# Designing a minibinder for a Cyclobacterium DUF4174 protein

The target was a DUF4174 domain-containing protein from Cyclobacterium.

Target sequence: MFYLLTLLSLSLMINDPDPTTLKELQWKNRILLIFPGEQTKKLPELAWAEDLEEKLADRDLIYFTLGDSLSGNSDFTFSESYRHTLRKKYAPGCNMGCYVLIGKDGGAKLKKEQARVNWAELFATIDAMPMRIREMKRSENGTRR

Starting binder: NNFSGFPAEEYFTDQELIMMYLMGKGEAKLAEEAEKYGMTEEEFAAFLDFFEQFKEYMDKLLQ

Structure prediction before any mutation:
Amino acid sequence: MFYLLTLLSLSLMINDPDPTTLKELQWKNRILLIFPGEQTKKLPELAWAEDLEEKLADRDLIYFTLGDSLSGNSDFTFSESYRHTLRKKYAPGCNMGCYVLIGKDGGAKLKKEQARVNWAELFATIDAMPMRIREMKRSENGTRR
Amino acid sequence: NNFSGFPAEEYFTDQELIMMYLMGKGEAKLAEEAEKYGMTEEEFAAFLDFFEQFKEYMDKLLQ
Repeated sequence: MFYLLTLLSLSLMINDPDPTTLKELQWKNRILLIFPGEQTKKLPELAWAEDLEEKLADRDLIYFTLGDSLSGNSDFTFSESYRHTLRKKYAPGCNMGCYVLIGKDGGAKLKKEQARVNWAELFATIDAMPMRIREMKRSENGTRR
Repeated sequence: NNFSGFPAEEYFTDQELIMMYLMGKGEAKLAEEAEKYGMTEEEFAAFLDFFEQFKEYMDKLLQ
């Protein structure tokens, strides 16, 4: 019994994923942070777009919804304390729900307070970025270096 | 160097650039330098363009 309990504890510790940070994702991914409104308590809706998953992957774009629970299009997680830090930094005064686009350099590129994520606007914003222009000029099938 | 207008001397010595070339550093490894120096996306894109030209120069030099 003692040996079995010890093995179970070690297994649980080994299998727990380590949380990440925006710094660890820098130069690897573009990031969309999605926050509930302080007044409405509602996240902006993830509106449907044709081939959305492919278009996100082509741009190295991962998103995180930072509501009562964390969700997104990747296996990355943020700790509860880090999620609180992100909300304070990126969503001050967000009454109706908002989202923030973070470029590969870690800089905030676009912030919108809207009930619905505008994917077309986000993709147009990304496609004008210097690193994205370089990626598209390679004329590759979405291959990354 | 007269490659892209990127101010390489503000970031790297010639020896560092040569070592990056000899090690065959790709974009992912060069991004570690961008993070270290706090480059913007504009600066890193310019660095990558510069380094491509530097590699071409080094390739010709070592033929």

All structures and binding changes described here were predicted by a computational model, and none were measured.

## Ala45Leu and Leu48Ala

The first mutant changed neighboring turns of the binder's third helix, where Ala45 rested on the target's Pro130 and Leu48 lay against its Met131 and Arg134. The pair was expected to hurt binding badly, and the starting design remained the reference.

The model could no longer place the binder with confidence. Leucine may have crowded position 45, or alanine may have left a hollow at 48, but the effects could not be separated.

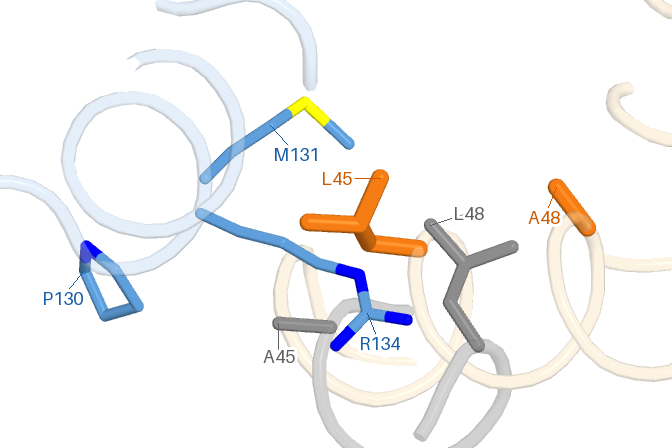
Ala45Leu and Leu48Ala near the target's Pro130, Met131 and Arg134, with old side chains in gray, new ones in orange and target residues in blue. The close-ups each come from a single predicted structure, whose polar contacts are dashed; the text goes by what most predictions agree on, which may be fewer bonds.

## Glu42Ala

Binder Glu42, also on helix 3, leaned against the target's Pro130. Trimming it to alanine was expected to hurt, and no reliable pose emerged. Glutamate has a short hydrocarbon stretch beneath its charge, and alanine probably lacked the reach to cover the proline ring in the same way.

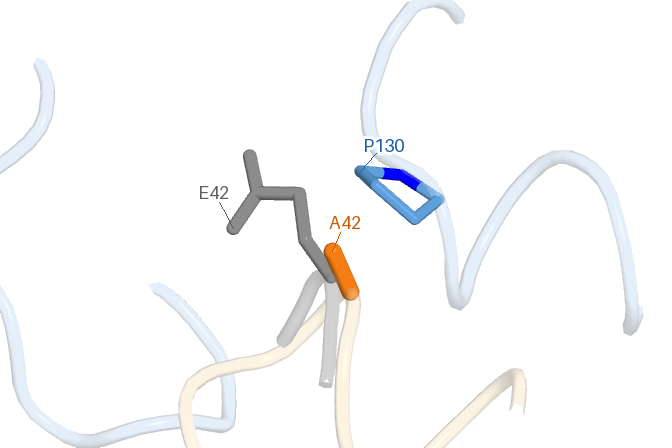
Glu42Ala beside the target's Pro130.

## Glu41Arg

Next door, binder Glu41 made a backbone hydrogen bond to the target's Asp105, despite their like charges. It also hydrogen-bonded to the backbone of target Met131 and packed against Asp105, Pro130 and Met131.

With arginine here, the expected harm was large, and the binding mode became uncertain. A positive charge might seem a natural partner for Asp105, but arginine is bulky and cannot accept a hydrogen bond from a backbone NH as a carboxylate can. That fit likely mattered more than charge.

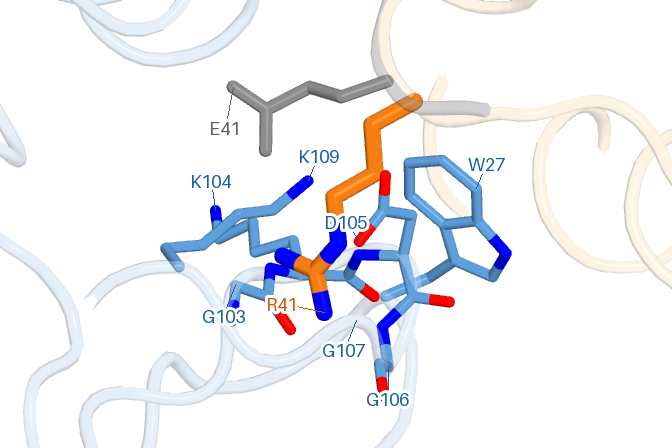
Glu41Arg laid onto the reference pose, with target residues including Trp27, Lys104 and Asp105.

## Phe44Tyr

Phe44, on the binder's third helix, nestled against the target's Trp27 and Met131. Adding a hydroxyl to make tyrosine was expected to hurt severely. The resulting complex was too uncertain to interpret, though a polar group would plausibly be costly to bury between such greasy side chains.

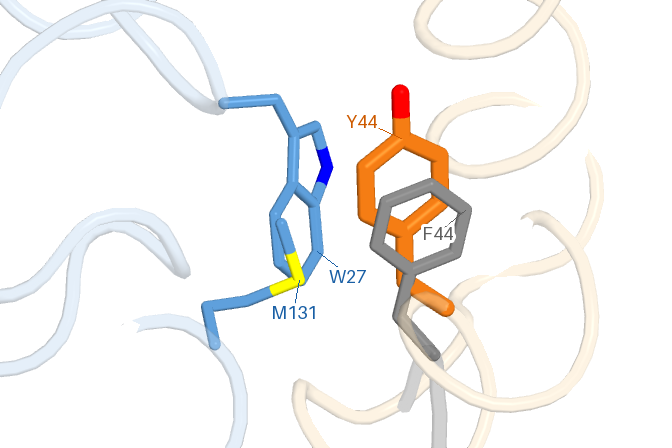
Phe44Tyr with the target's Trp27 and Met131.

## Glu42Arg

This replacement reversed the charge of binder Glu42, the residue lying on target Pro130. Predicted binding was essentially unchanged, so the reference stayed as it was. Arginine still touched the proline. Taken with the alanine mutant, this suggested that side-chain length counted for more here than charge.

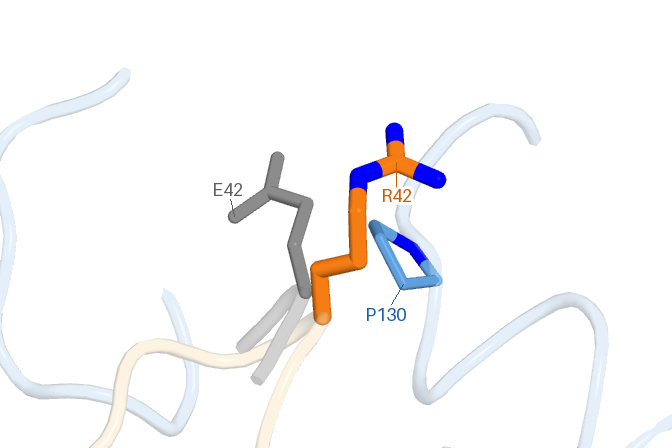
Glu42Arg next to the target's Pro130.

## Glu35Lys

On the binder's second helix, Glu35 only grazed the target's Lys23, Gln26 and Trp27. Swapping it for lysine was expected to help, and this mutant became the reference.

Lys35 hydrogen-bonded to the backbone of target Lys23 and packed against Lys23 and Gln26. Elsewhere, binder Glu41 picked up contact with target Met129. The likely advantage was a hydrogen-bond donor long enough to reach a backbone carbonyl, something a charged glutamate could not supply.

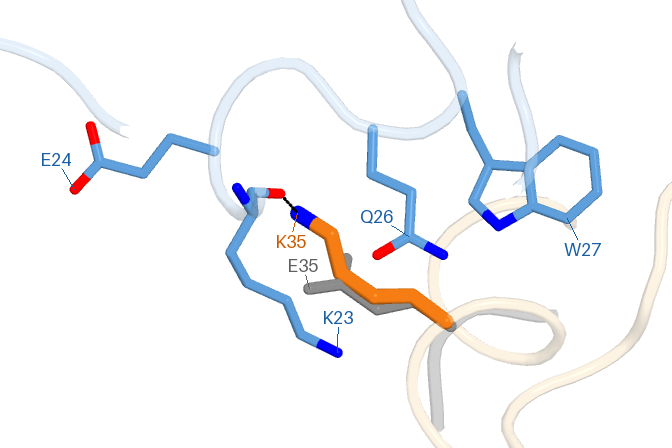
Glu35Lys among the target's Lys23, Glu24, Gln26 and Trp27.

## Glu27Met and Ala34Ser

Both positions lay on binder helix 2. Glu27 formed a salt bridge with the target's Arg138, while Ala34 sat against the target's Trp27. Together, the replacements were expected to hurt a great deal.

No convincing complex was found. Methionine removed the charge behind the salt bridge, and serine brought a hydroxyl to a nonpolar contact; either could have contributed.

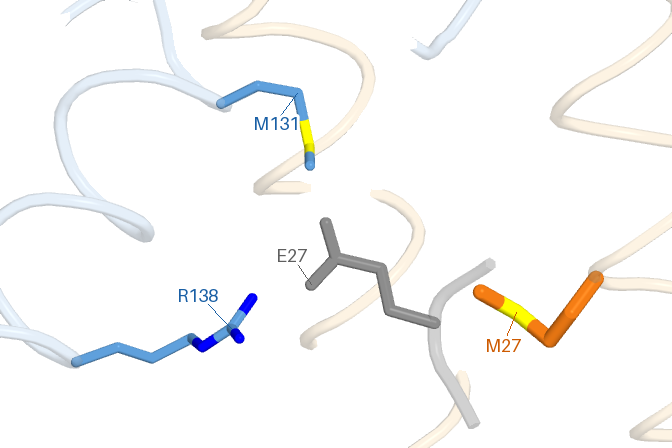
Glu27Met laid onto the reference pose, near the target's Met131 and Arg138.

## Glu41Asp

In the Lys35 reference, binder Glu41 touched the target's Trp27, Asp105, Met129, Pro130 and Met131, with hydrogen bonds to Asp105 and Met131. Shortening it to aspartate was expected to hurt substantially, and the mutant was set aside.

Asp41 kept the hydrogen bonds but lost touch with Trp27 and Met129. The binder shifted, and its Lys35 stopped packing on target Lys23. In this sequence, the shorter side chain may have kept its bonds only by pulling other contacts out of place.

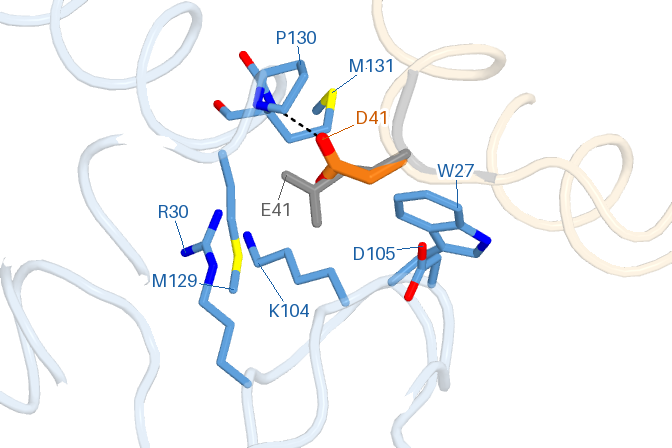
Glu41Asp with target residues including Trp27, Asp105, Met129, Pro130 and Met131.

## Glu27Tyr and Ala34Phe

This mutant put aromatic rings in place of binder Glu27, the partner of target Arg138, and binder Ala34, which lay on target Trp27. It was expected to hurt heavily, and the model settled on no trustworthy pose.

Phenylalanine can stack well with tryptophan, but a gap that suited alanine may have had no room for it. The accompanying loss of Glu27's charge left the cause unresolved.

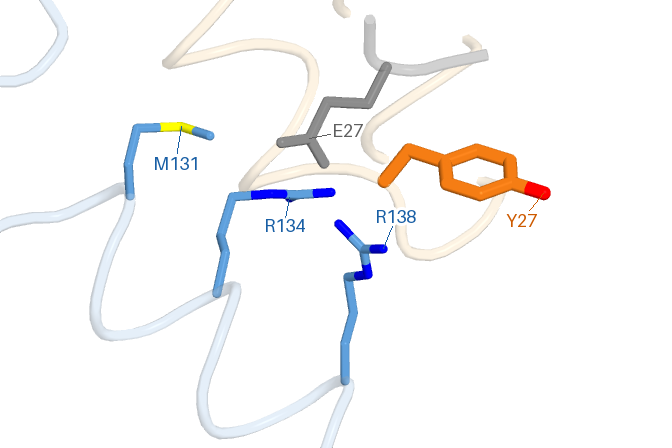
Glu27Tyr laid onto the reference pose, near the target's Met131, Arg134 and Arg138.

## Glu41Arg and Ala45Glu

Binder Glu41 was hydrogen-bonded to the target's Asp105 and Met131, while Ala45, a turn away, now just brushed target Pro130, Met131 and Arg134. Changing them to arginine and glutamate was expected to do major harm.

Again the binder's position was unclear. Arg41 had already been damaging alone in the starting design and probably sufficed here. Glu45 offered no rescue, although its own effect remained unknown.

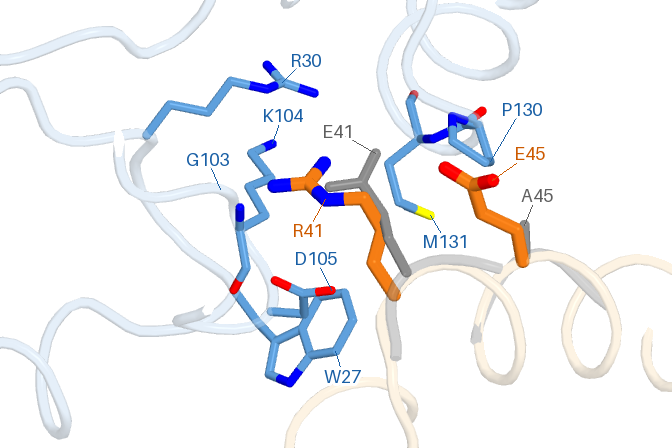
Glu41Arg and Ala45Glu laid onto the reference pose, with target residues including Trp27, Asp105, Pro130 and Met131.

## Glu42Val and Phe44His

In the reference, binder Glu42 touched target Pro130 and sat near the like charge of target Asp105. Binder Phe44 covered the target's Trp27 and Met131. Valine and histidine together were expected to hurt sharply, and they yielded no dependable structure.

Valine is short and a poor helix former, while histidine is smaller and more polar than phenylalanine. Both explanations fitted the earlier single replacements, so neither could be singled out.

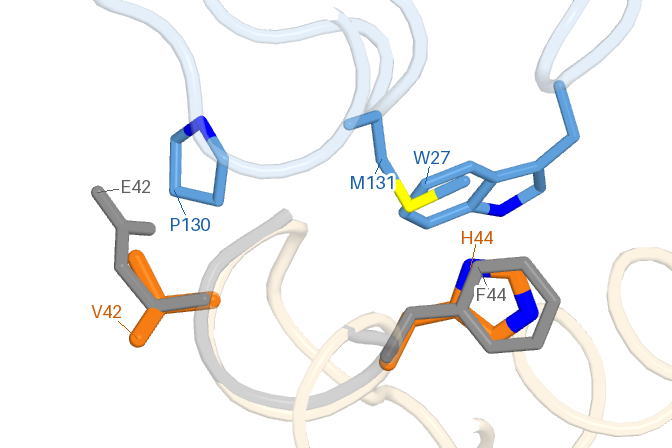
Glu42Val and Phe44His laid onto the reference pose, beside the target's Trp27, Pro130 and Met131.

## Lys29Gln and Lys35Gln

Of these lysines on binder helix 2, Lys29 had no lasting contact with the target. Lys35 bonded to the backbone of target Lys23 and packed on Lys23 and Gln26. Turning both into glutamine was expected to help, making this mutant the new reference.

Gln35 kept the bond and packing with Lys23, and its contact with Gln26 became a hydrogen bond. Gln29 stayed clear of the target, and binder Glu41 lost its contact with target Met129. An amide can both donate and accept hydrogen bonds, which plausibly suited this polar patch, but the gain belonged to the pair.

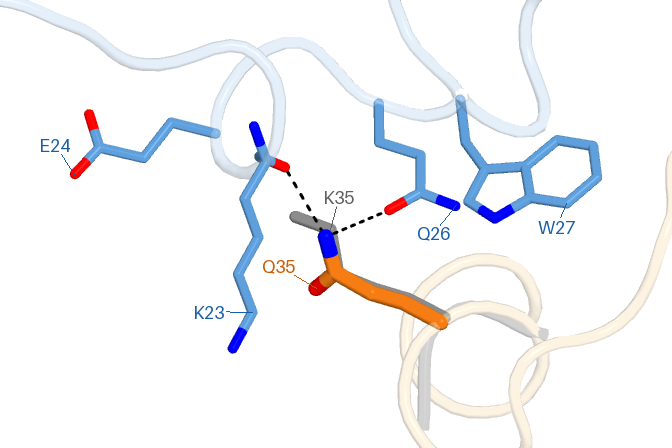
Lys35Gln alongside the target's Lys23, Glu24, Gln26 and Trp27.

## Glu52Asp

Farther along binder helix 3, Glu52 formed a salt bridge with the target's Arg134. Aspartate was expected to make little difference and was not carried forward. The bridge survived, and binder Ala45 settled against target Pro130. The long, flexible arginine could probably meet either acid.

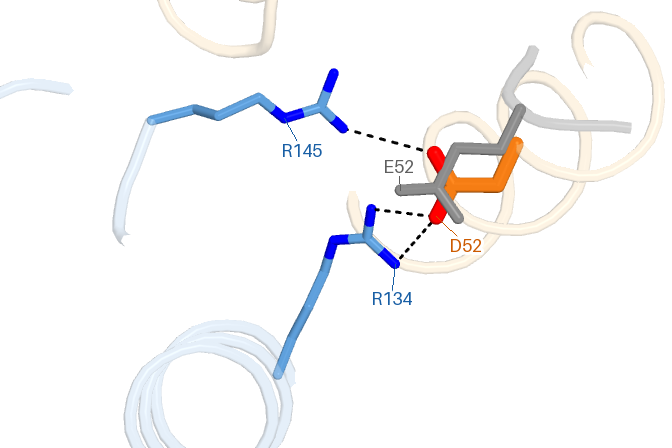
Glu52Asp with the target's Arg134 and Arg145.

## Glu41Asp and Lys55Glu

Binder Glu41 still held its hydrogen bonds to the target's Asp105 and Met131, packing on these and on Trp27 and Pro130. Binder Lys55, on the same helix, had been near target Arg145 at the start but now made no consistent contact. The two replacements together were expected to help, and both entered the reference.

Asp41 kept the hydrogen bonds and packing with Asp105 and Met131, while letting go of Trp27 and Pro130. Binder Ala45 now packed on target Pro130 and Met131, and binder Glu42 no longer sat close to Asp105. Target Arg138 traded its salt bridge with binder Glu27 for one with binder Glu52.

Glu55 had no regular partner, though its negative charge may have suited the arginine-rich surroundings. Because Glu41Asp alone had fared so poorly before the glutamines arrived, its effect apparently depended on the rest of the sequence. The contacts did not fully explain the reversal.

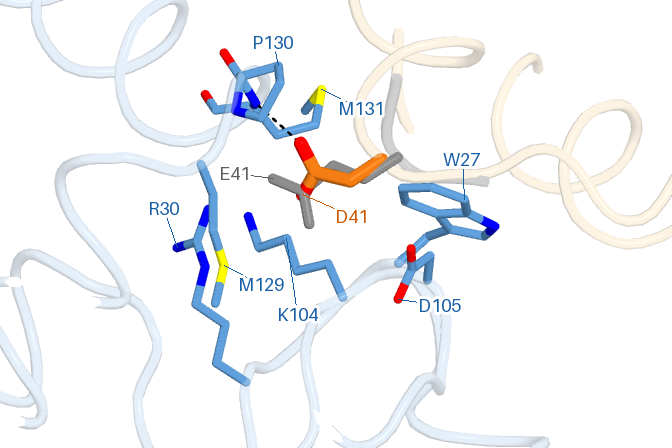
Glu41Asp amid target residues including Trp27, Asp105, Pro130 and Met131.

## Ala34Ser

Here the binder's Ala34, which rested on target Trp27, was replaced on its own. Serine was expected to hurt, and the reference was retained.

Ser34 made no stable contact with the target, and neighboring Gln35 lost its hydrogen bond to target Gln26. A small nonpolar side chain was likely a better match for the tryptophan ring than a hydroxyl was.

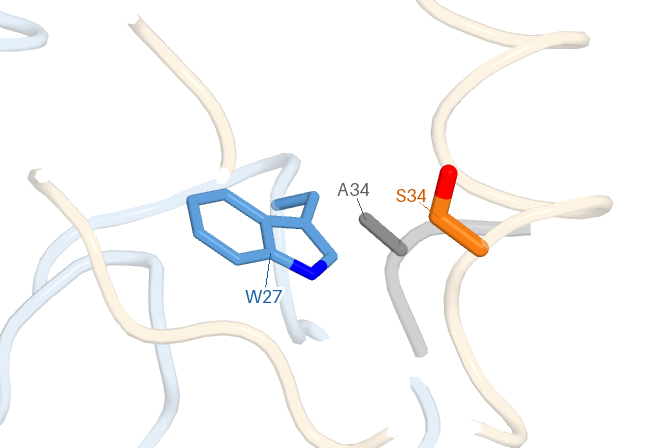
Ala34Ser beside the target's Trp27.

## Phe44Tyr and Leu48Val

Binder Phe44 and Leu48 both packed on the target's Met131, with Phe44 also touching Trp27 and Leu48 reaching Arg134. For tyrosine and valine in their place, the expected damage was severe, and the pose could not be resolved.

Tyr44 had been very harmful alone and could have accounted for this result. The shorter valine might also have loosened the packing, but it was never tested separately.

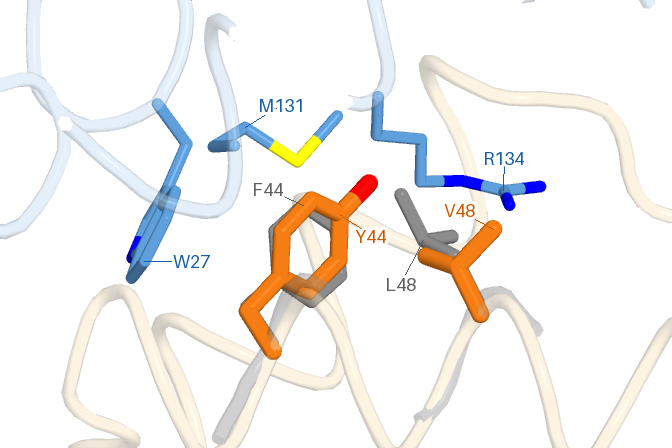
Phe44Tyr and Leu48Val with the target's Trp27, Met131 and Arg134.

## What the target wants from a binder

The best design carried Lys29Gln, Glu35Gln, Glu41Asp and Lys55Glu. It had a confidently modelled interface and was predicted to bind far better than the starting design.

Final binder: NNFSGFPAEEYFTDQELIMMYLMGKGEAQLAEEAQKYGMTDEEFAAFLDFFEQFEEYMDKLLQ

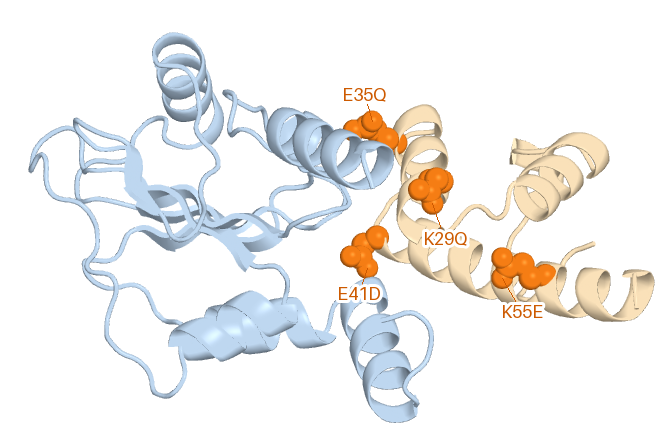
The whole final complex, with the target in pale blue, the binder in pale orange and side chains that differ from the start as orange spheres.

The predictions favored a snug nonpolar center over the target's Trp27, Pro130 and Met131. The binder supplied it with small alanines at 31, 34 and 45, phenylalanine at 44 and leucine at 48. The evidence was clearest for Ala34 and Phe44, where adding a hydroxyl alone was expected to hurt. Positions 45 and 48 were changed only in pairs, and 31 was untested.

Around that center, the predictions favored a hydrogen-bond donor at binder position 35, ideally glutamine in the combinations tried, facing target Lys23 and Gln26. Position 41 suited an acid bonded to the backbone of target Met131, with the better length depending on context. Position 42 accepted a long side chain of either charge over target Pro130. The binder's Asp49 and Glu52 both paired with target Arg134, and Glu52 also reached Arg138.

The replacements to avoid, on these predictions, were polar groups against target Trp27, arginine at binder position 41 and alanine at 42. Reversing a charge to complement a nearby residue was no substitute for preserving close packing and backbone hydrogen bonds.